Engineer: The target is IlvM, the small subunit of bacterial acetolactate synthase II, an enzyme of branched-chain amino acid synthesis. The binder is an antibody Fv, one heavy and one light variable domain.
Target sequence: MIHSLKLTVQQRPEVIERVLRVTRHRGFTVTQMQMRMNDDTSLSLDMEVDSERAIELLSNQLNKLIDVTQCMVLLPLNLQQQKVHA
Starting binder, heavy then light: VH: EVQLVESGGGLVQPGGSLRLSCAASGFTLSSSYMHWVRQAPGKGLEWVASILAKYGVTSYADSVKGRFTISADTSKNTAYLQMNSLRAEDTAVYYCARLSLHNLDYWGQGTLVTVSS VL: DIQMTQSPSSLSASVGDRVTITCRASQSIDDYLAWYQQKPGKAPKLLIYSASSLQSGVPSRFSGSRSGTDFTLTISSLQPEDFATYYCQQTLGPSGTFGQGTKVEIK

Computed backbone of the complex, before any changes:
Amino acid sequence: MIHSLKLTVQQRPEVIERVLRVTRHRGFTVTQMQMRMNDDTSLSLDMEVDSERAIELLSNQLNKLIDVTQCMVLLPLNLQQQKVHA
Amino acid sequence: EVQLVESGGGLVQPGGSLRLSCAASGFTLSSSYMHWVRQAPGKGLEWVASILAKYGVTSYADSVKGRFTISADTSKNTAYLQMNSLRAEDTAVYYCARLSLHNLDYWGQGTLVTVSS
Amino acid sequence: DIQMTQSPSSLSASVGDRVTITCRASQSIDDYLAWYQQKPGKAPKLLIYSASSLQSGVPSRFSGSRSGTDFTLTISSLQPEDFATYYCQQTLGPSGTFGQGTKVEIK
Repeated sequence: MIHSLKLTVQQRPEVIERVLRVTRHRGFTVTQMQMRMNDDTSLSLDMEVDSERAIELLSNQLNKLIDVTQCMVLLPLNLQQQKVHA
Repeated sequence: EVQLVESGGGLVQPGGSLRLSCAASGFTLSSSYMHWVRQAPGKGLEWVASILAKYGVTSYADSVKGRFTISADTSKNTAYLQMNSLRAEDTAVYYCARLSLHNLDYWGQGTLVTVSS
Repeated sequence: DIQMTQSPSSLSASVGDRVTITCRASQSIDDYLAWYQQKPGKAPKLLIYSASSLQSGVPSRFSGSRSGTDFTLTISSLQPEDFATYYCQQTLGPSGTFGQGTKVEIK
């Protein structure tokens, strides 16, 4: 699946590198990324990631990073692709 | 240099069929969510269908389920919208658009479909 | 499906005015909302994504905000080139529902 993530991060040394390392380590490929500085000097980071793994494996880990204040999963428009419940 | 070019619009009678094409250049179409969005004359925008061809995932608006089929040919980098059992209310300009970073960042020029007896 | 109620349907304003356009979602969509600008005979153009993030190349007079299920597009000082129709779109659910549009006419 391809997912979009919206992160708010503190502007600290190596914070972007740390986000990318966690993303790679969890088996997610970054396909697009955009960053801008907010008025309060925090950074807004938009990432598009591709993986067959559940997005929660990434978003839960990114939310645990001390410099990540928010990580939101932006669900794709086709989430109605239903699996039969056990 | 991302471009999307729709084609295949035209005049068709109610109950007829038409196939729209969306030829993509500047990116690999199968690796992006591709959307069809339509706009009736003088009206607003309405999402119609989506595809992520890499994973074989499709989705449809309730108004078109069972009548429209979205597909892609990865070798031609092209998405398609097969429209069957067409009705007068399907008359619209049909746009294809790419989803990137959760937003529709590139749109084609649109192709007009007119359903009239 | 998630319904987007956009208001007003049209407005007239003078150059330099502050213009506010509102969308209300029928249920929570978090920040999954985009704003588009469409000029006559043209395809829509993305202005705002994730409720409040400005798309690259869009003038800073455009801004977006959220309060619960209420979303606002603001043009802080209307310019002659801002004559257009504006649409919101929810991007949480698979339907990708658009608002009805707001036509902005310059006096």
What does the site on the target look like?

Analyst: It is a sheet edge plus a loop. Strand residues include M1, I2, S4, K6, Q32, Q34, R36, D46, E48 and D50; the loop runs from about L74 to Q82. So greasy patches (M1, I2, L74, L77, L79) sit among charges of both signs. Both the structures and the binding outcomes here are computed, not measured. Antibody residues are numbered straight along each chain.

Engineer: Take S31D in CDR-H1 and G56S in CDR-H2, both heavy. Is this pair an upgrade over the starting design for binding?

Analyst: No, it's a predicted downgrade, and the starting design remains the incumbent. Before the change, S31 only grazes target I2 and G56 only grazes Q81. The variant gets no reliable placement, so there are no new contacts to read. One possibility is that a charged aspartate suits greasy I2 poorly, but the two mutations can't be separated.

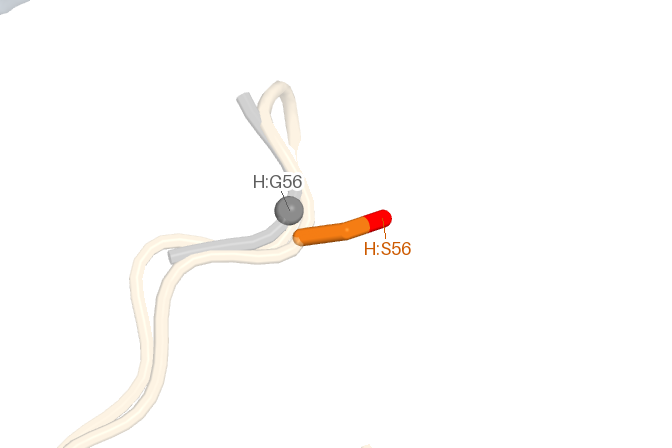
Heavy G56S laid onto the earlier design's pose, old side chain in gray and new one in orange; target residues are blue in these close-ups, but none is near enough to be drawn here. The close-ups each come from a single predicted structure, whose polar contacts are dashed; the discussion ignores those that don't recur across predictions.

Engineer: Next is heavy V57P, also in CDR-H2. Compare it with the incumbent: which binds the target more tightly?

Analyst: The incumbent does, by prediction, so it stays. V57 rests against target M1 and Q81. With proline the model can't settle on a pose, so the loss has no contact-level account. Proline's rigid ring may not suit this stretch of loop.

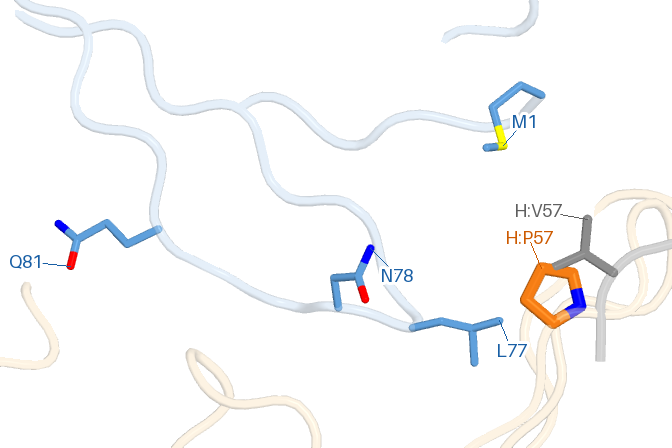
Heavy V57P, with target residues M1, L77, N78 and Q81.

Engineer: Now Y33R in CDR-H1 of the heavy chain, together with Y49M in the light-chain framework. Would you expect the pair to destabilise the complex?

Analyst: Yes, the complex is likely destabilised, and the incumbent holds. Heavy Y33 packs against target I2 and P76, while light Y49 sits lightly near Q34, R36 and D46. The variant has no dependable pose. Swapping an aromatic ring for a charged arginine beside I2 and P76 is a plausible cost, though Y49M may share the blame.

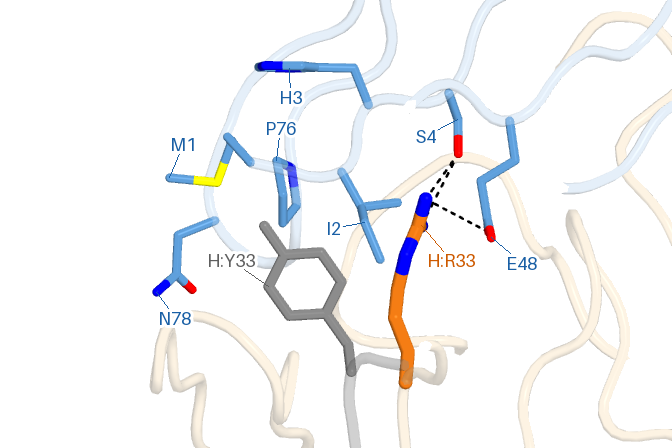
Heavy Y33R, with target residues including M1, I2, E48 and P76.

Engineer: Two more in CDR-H2, heavy G56M and T58S. Positive, negative or null for affinity?

Analyst: Positive, most likely; this variant becomes the incumbent. Both original residues only brush Q81. Afterwards, M56 makes backbone hydrogen bonds to Q81 and Q82 and its side chain reaches V84. S58 pairs backbone to backbone with Q80 and packs on Q82. Heavy Y33 also gains L79, and V57 gains Q80, while S59 loses its contact with N78. The larger, greasy methionine probably helps by covering V84, but the two mutations arrive together.

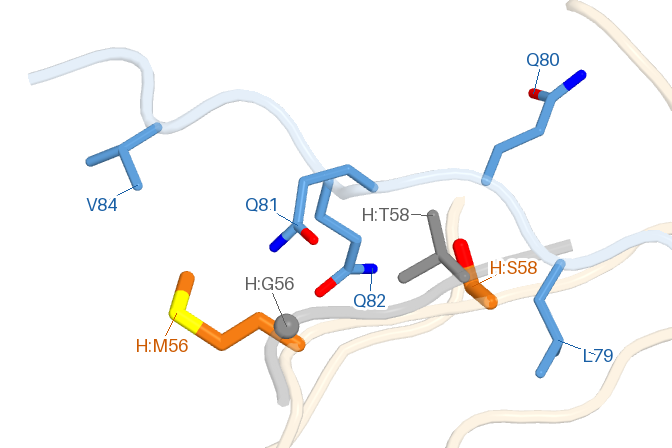
Heavy G56M and T58S, with target residues L79, Q80, Q81, Q82 and V84.

Engineer: I'm tempted to drop the next variant: H102P in CDR-H3 of the heavy chain with T91S in CDR-L3 of the light. Would I miss a better binder?

Analyst: No, drop it; predicted binding falls sharply, and the incumbent stands. H102 packs on target S4, D46 and L74, whereas light T91 just grazes L74. The variant yields no trustworthy pose. Proline lacks histidine's aromatic ring and polar nitrogens, which may matter more than the small trim at T91, but the pair doesn't prove that.

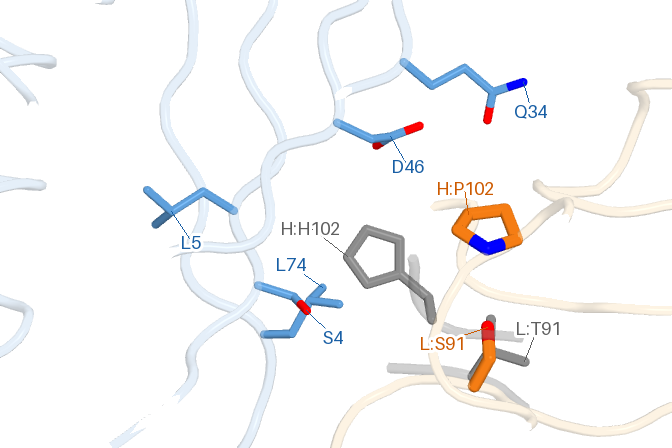
Heavy H102P and light T91S laid onto the earlier design's pose, with target residues S4, L5, Q34, D46 and L74.

Engineer: Back to heavy position 33, this time Y33H, with light Y49Q. Is that an upgrade over the incumbent?

Analyst: No, it's a predicted downgrade, so nothing carries forward. The Y33 side chain hydrogen-bonds to the backbone of I2 and packs on I2 and L79. H33 bonds to E48 instead. Light Y49 loses its hydrogen bond to Q34, and the whole pose shifts, costing M56 its backbone bonds to Q81 and Q82. The smaller histidine probably can't replace tyrosine's greasy contact, though Y49Q changes too.

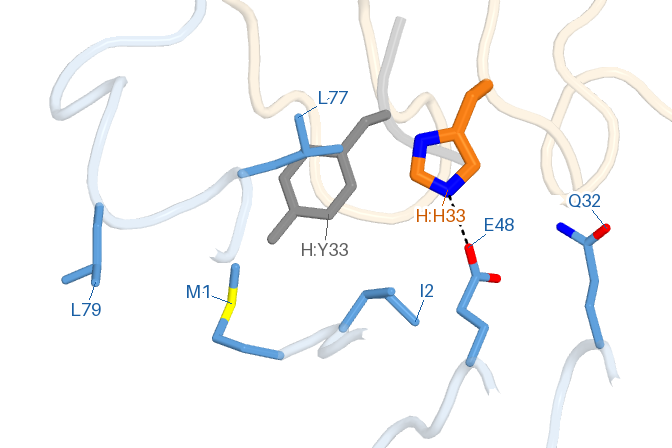
Heavy Y33H, with target residues including I2, Q32, E48 and L79.

Engineer: Heavy V57Y in CDR-H2 comes with heavy H102D in CDR-H3. Against the incumbent, which binds more tightly?

Analyst: The incumbent, by a wide predicted margin, and it is kept. V57 now packs on M1, L79, Q80 and Q81; H102 still covers S4, D46 and L74. The variant has no confident placement. Tyrosine may be too bulky for V57's spot, and aspartate would put a negative charge near D46. Either could hurt.

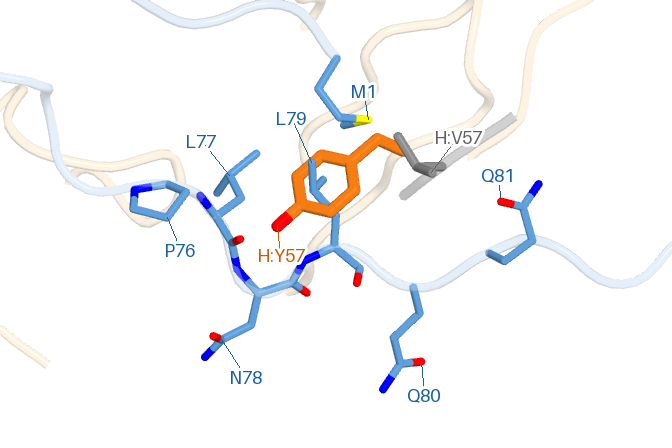
Heavy V57Y laid onto the earlier design's pose, with target residues including M1, L79, Q80 and Q81.

Engineer: On the light chain, P94Q in CDR-L3. Does it destabilise the complex?

Analyst: No, complex stability likely stays the same, and the incumbent is unchanged. P94 packs on target P76 and L77; Q94 keeps only L77. The lost contact with P76 seems to be worth little.

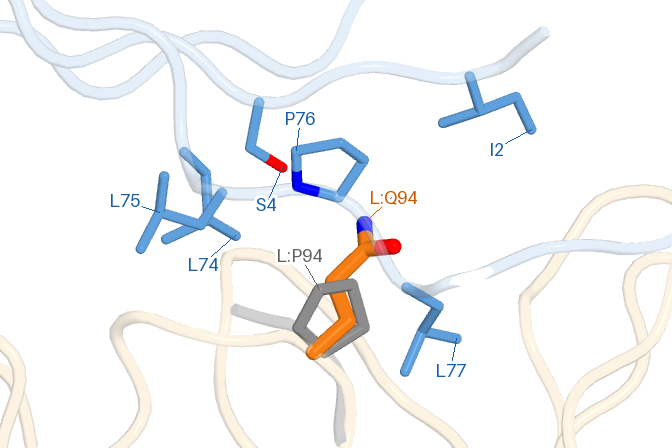
Light P94Q, with target residues including L74, L75, P76 and L77.

Engineer: Heavy K54V in CDR-H2: positive, negative or null for affinity?

Analyst: Negative, most likely, and strongly so; the incumbent stays. K54 forms a salt bridge with target D50. Valine carries no charge and can't form one, which is probably the main cost. The variant's own pose is too uncertain to show more.

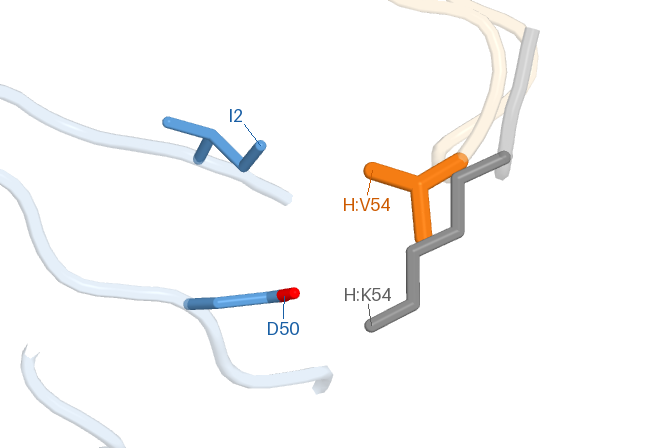
Heavy K54V laid onto the earlier design's pose, with target residues I2 and D50.

Engineer: Should I drop heavy L52Y, also in CDR-H2, or would that lose a better binder?

Analyst: Drop it; predicted binding declines steeply, and the incumbent is retained. L52 packs on target I2. With tyrosine, no settled pose emerges. The larger, more polar side chain probably doesn't fit where leucine does.

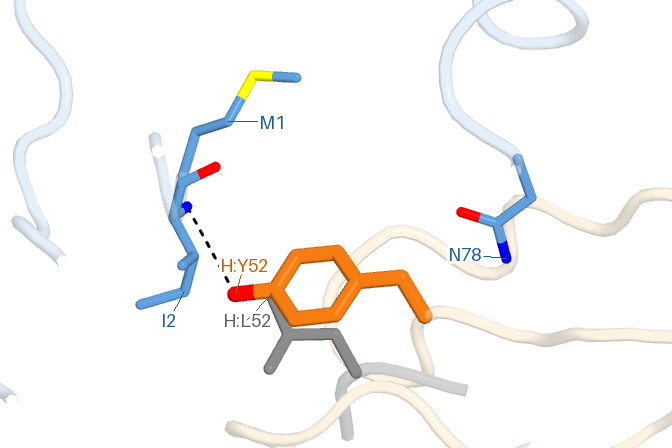
Heavy L52Y, with target residues M1, I2 and N78.

Engineer: Light L92Y, in CDR-L3. An upgrade over the incumbent?

Analyst: No, it's a sideways move by prediction, and the incumbent keeps its place. L92 pairs backbone to backbone with target L75 and packs on it. Y92 only skims L75, and heavy H102 loses D46. Those losses would suggest a worse result, so the contacts don't explain the tie.

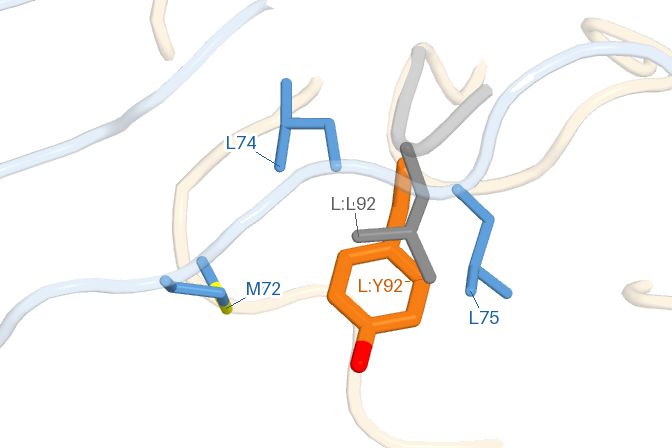
Light L92Y, with target residues M72, L74 and L75.

Engineer: P94Q returns, now with Y32L in CDR-L1, both light. Which binds more tightly, this variant or the incumbent?

Analyst: The variant, by prediction, and it becomes the incumbent. Y32 packs on K6, M72 and L74; L32 keeps only L74. Q94 gains backbone pairing with L75, light S53 bonds to R36, and heavy L101 reaches Q34. P94Q alone was neutral, so the gain seems to need Y32L, by itself or in combination. A compact greasy leucine appears to suit L74.

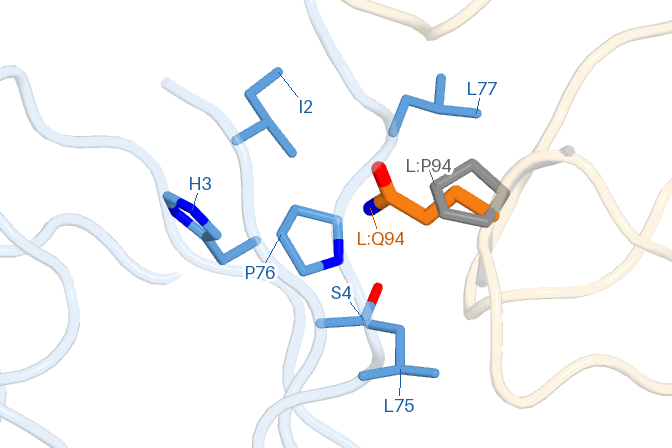
Light P94Q, with target residues including S4, L75, P76 and L77.

Engineer: Next door is light G93K. Would you expect it to destabilise the complex?

Analyst: No, the complex is likely stabilised, and this variant is the new incumbent. G93 grazes L75; K93 grazes L75 and P76. Elsewhere, heavy L99 gains L75, heavy L101 gains E48, and light S50 takes over the bond to R36 from S53. Heavy S59 loses L77 and light D30 loses Q70. The lysine touches so little that its own contacts don't account for the gain.

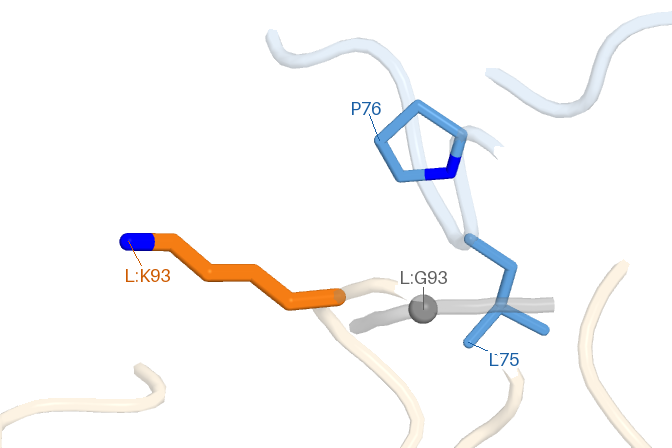
Light G93K, with target residues L75 and P76.

Engineer: Heavy L101G, in CDR-H3. Positive, negative or null?

Analyst: Negative, most likely, and by a lot, so the incumbent stands. L101 packs on Q32, Q34, D46, M47 and E48, and its backbone bonds to S4 and E48. Glycine has no side chain to fill that space, the likely reason for the loss. The model offers no firm pose for the variant.

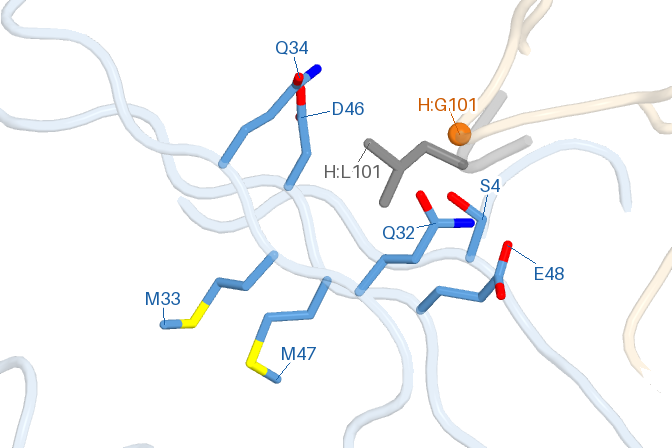
Heavy L101G laid onto the earlier design's pose, with target residues including S4, Q32, Q34, D46 and E48.

Engineer: Here is a pair of reversions: heavy M56G and light Q94P. If I drop it, do I miss a better binder?

Analyst: No, drop it; predicted binding is far weaker, and the incumbent remains. G56 keeps the backbone bonds to Q81 and Q82, and P94 regains packing on P76 and L77. But light D30 loses its salt bridge with K6, D31 loses the one with R36, and L92 loses its pairing with L75. Losing those charge pairs probably hurts; which mutation is responsible stays open.

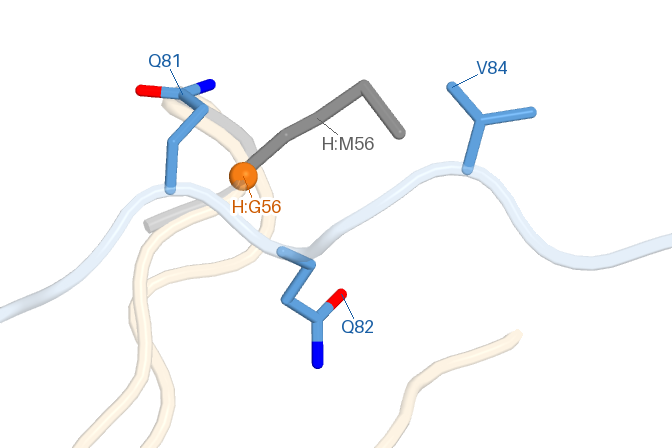
Heavy M56G, with target residues Q81, Q82 and V84.

Engineer: Heavy L52V in CDR-H2 with heavy S100T in CDR-H3. Is that an upgrade?

Analyst: No, it's a large predicted downgrade, and the incumbent is kept. V52 still packs on I2, but T100 packs on Q32 where S100 hydrogen-bonds to it. Heavy L99 also loses L75, and light D30 loses its salt bridge with K6. The lost polar and charged contacts probably contribute, though the mutations can't be told apart.

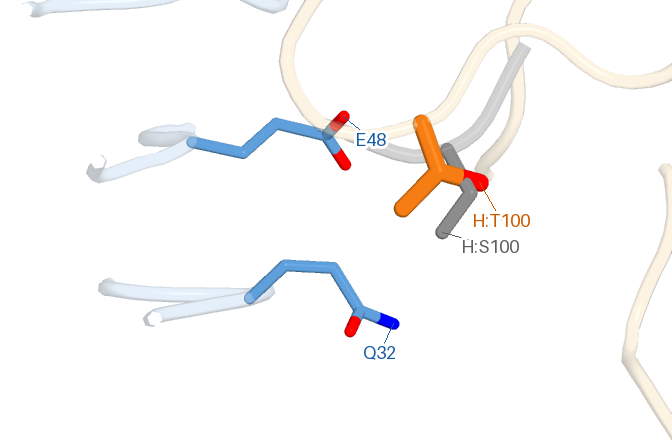
Heavy S100T, with target residues Q32 and E48.

Engineer: Which design is best overall, then?

Analyst: The variant that brought in light G93K. It carries heavy G56M and T58S plus light Y32L, G93K and P94Q, and is predicted to bind far better than the start.
Final binder, heavy then light: VH: EVQLVESGGGLVQPGGSLRLSCAASGFTLSSSYMHWVRQAPGKGLEWVASILAKYMVSSYADSVKGRFTISADTSKNTAYLQMNSLRAEDTAVYYCARLSLHNLDYWGQGTLVTVSS VL: DIQMTQSPSSLSASVGDRVTITCRASQSIDDLLAWYQQKPGKAPKLLIYSASSLQSGVPSRFSGSRSGTDFTLTISSLQPEDFATYYCQQTLKQSGTFGQGTKVEIK

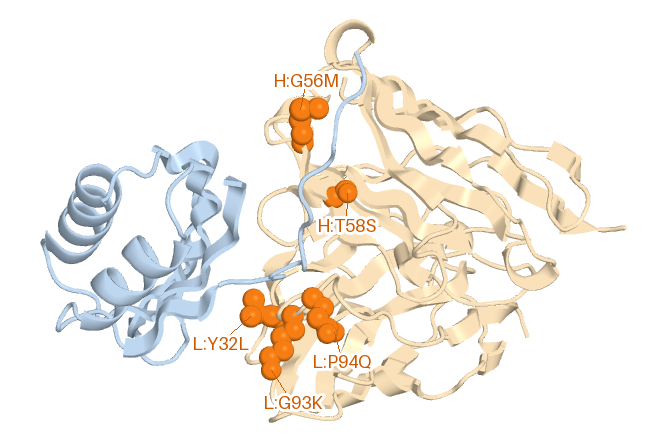
The whole final complex, target in pale blue and binder in pale orange, with side chains that differ from the start shown as orange spheres.

Engineer: What does this target want from a binder?

Analyst: The predictions favor a heavy chain that does most of the work. At 54 they favor a positive charge facing D50. At 52 they favor leucine against I2; tyrosine fails alone, and valine fails alongside S100T. At 101 a greasy side chain should fill the space between Q32 and E48. Tyrosine at 33 looks best for I2 and its neighbours, since arginine and histidine both lose, though each came with a change at light 49. Valine at 57 beats proline, and probably tyrosine. Histidine at 102 seems worth keeping near D46 and L74, although both replacements were tested in pairs.

Along Q80 to Q82, backbone pairing from CDR-H2 goes with the improved design, and methionine at 56 looks favorable, with its share unproven. On the light chain, leucine at 32 and lysine at 93 are favored, while 92 and 94 tolerate change on their own. Aspartates 30 and 31 face K6 and R36; they were never mutated, but keeping them looks prudent. What to avoid is removing the charge at 54, hollowing out 101, or forcing bulk in at 52.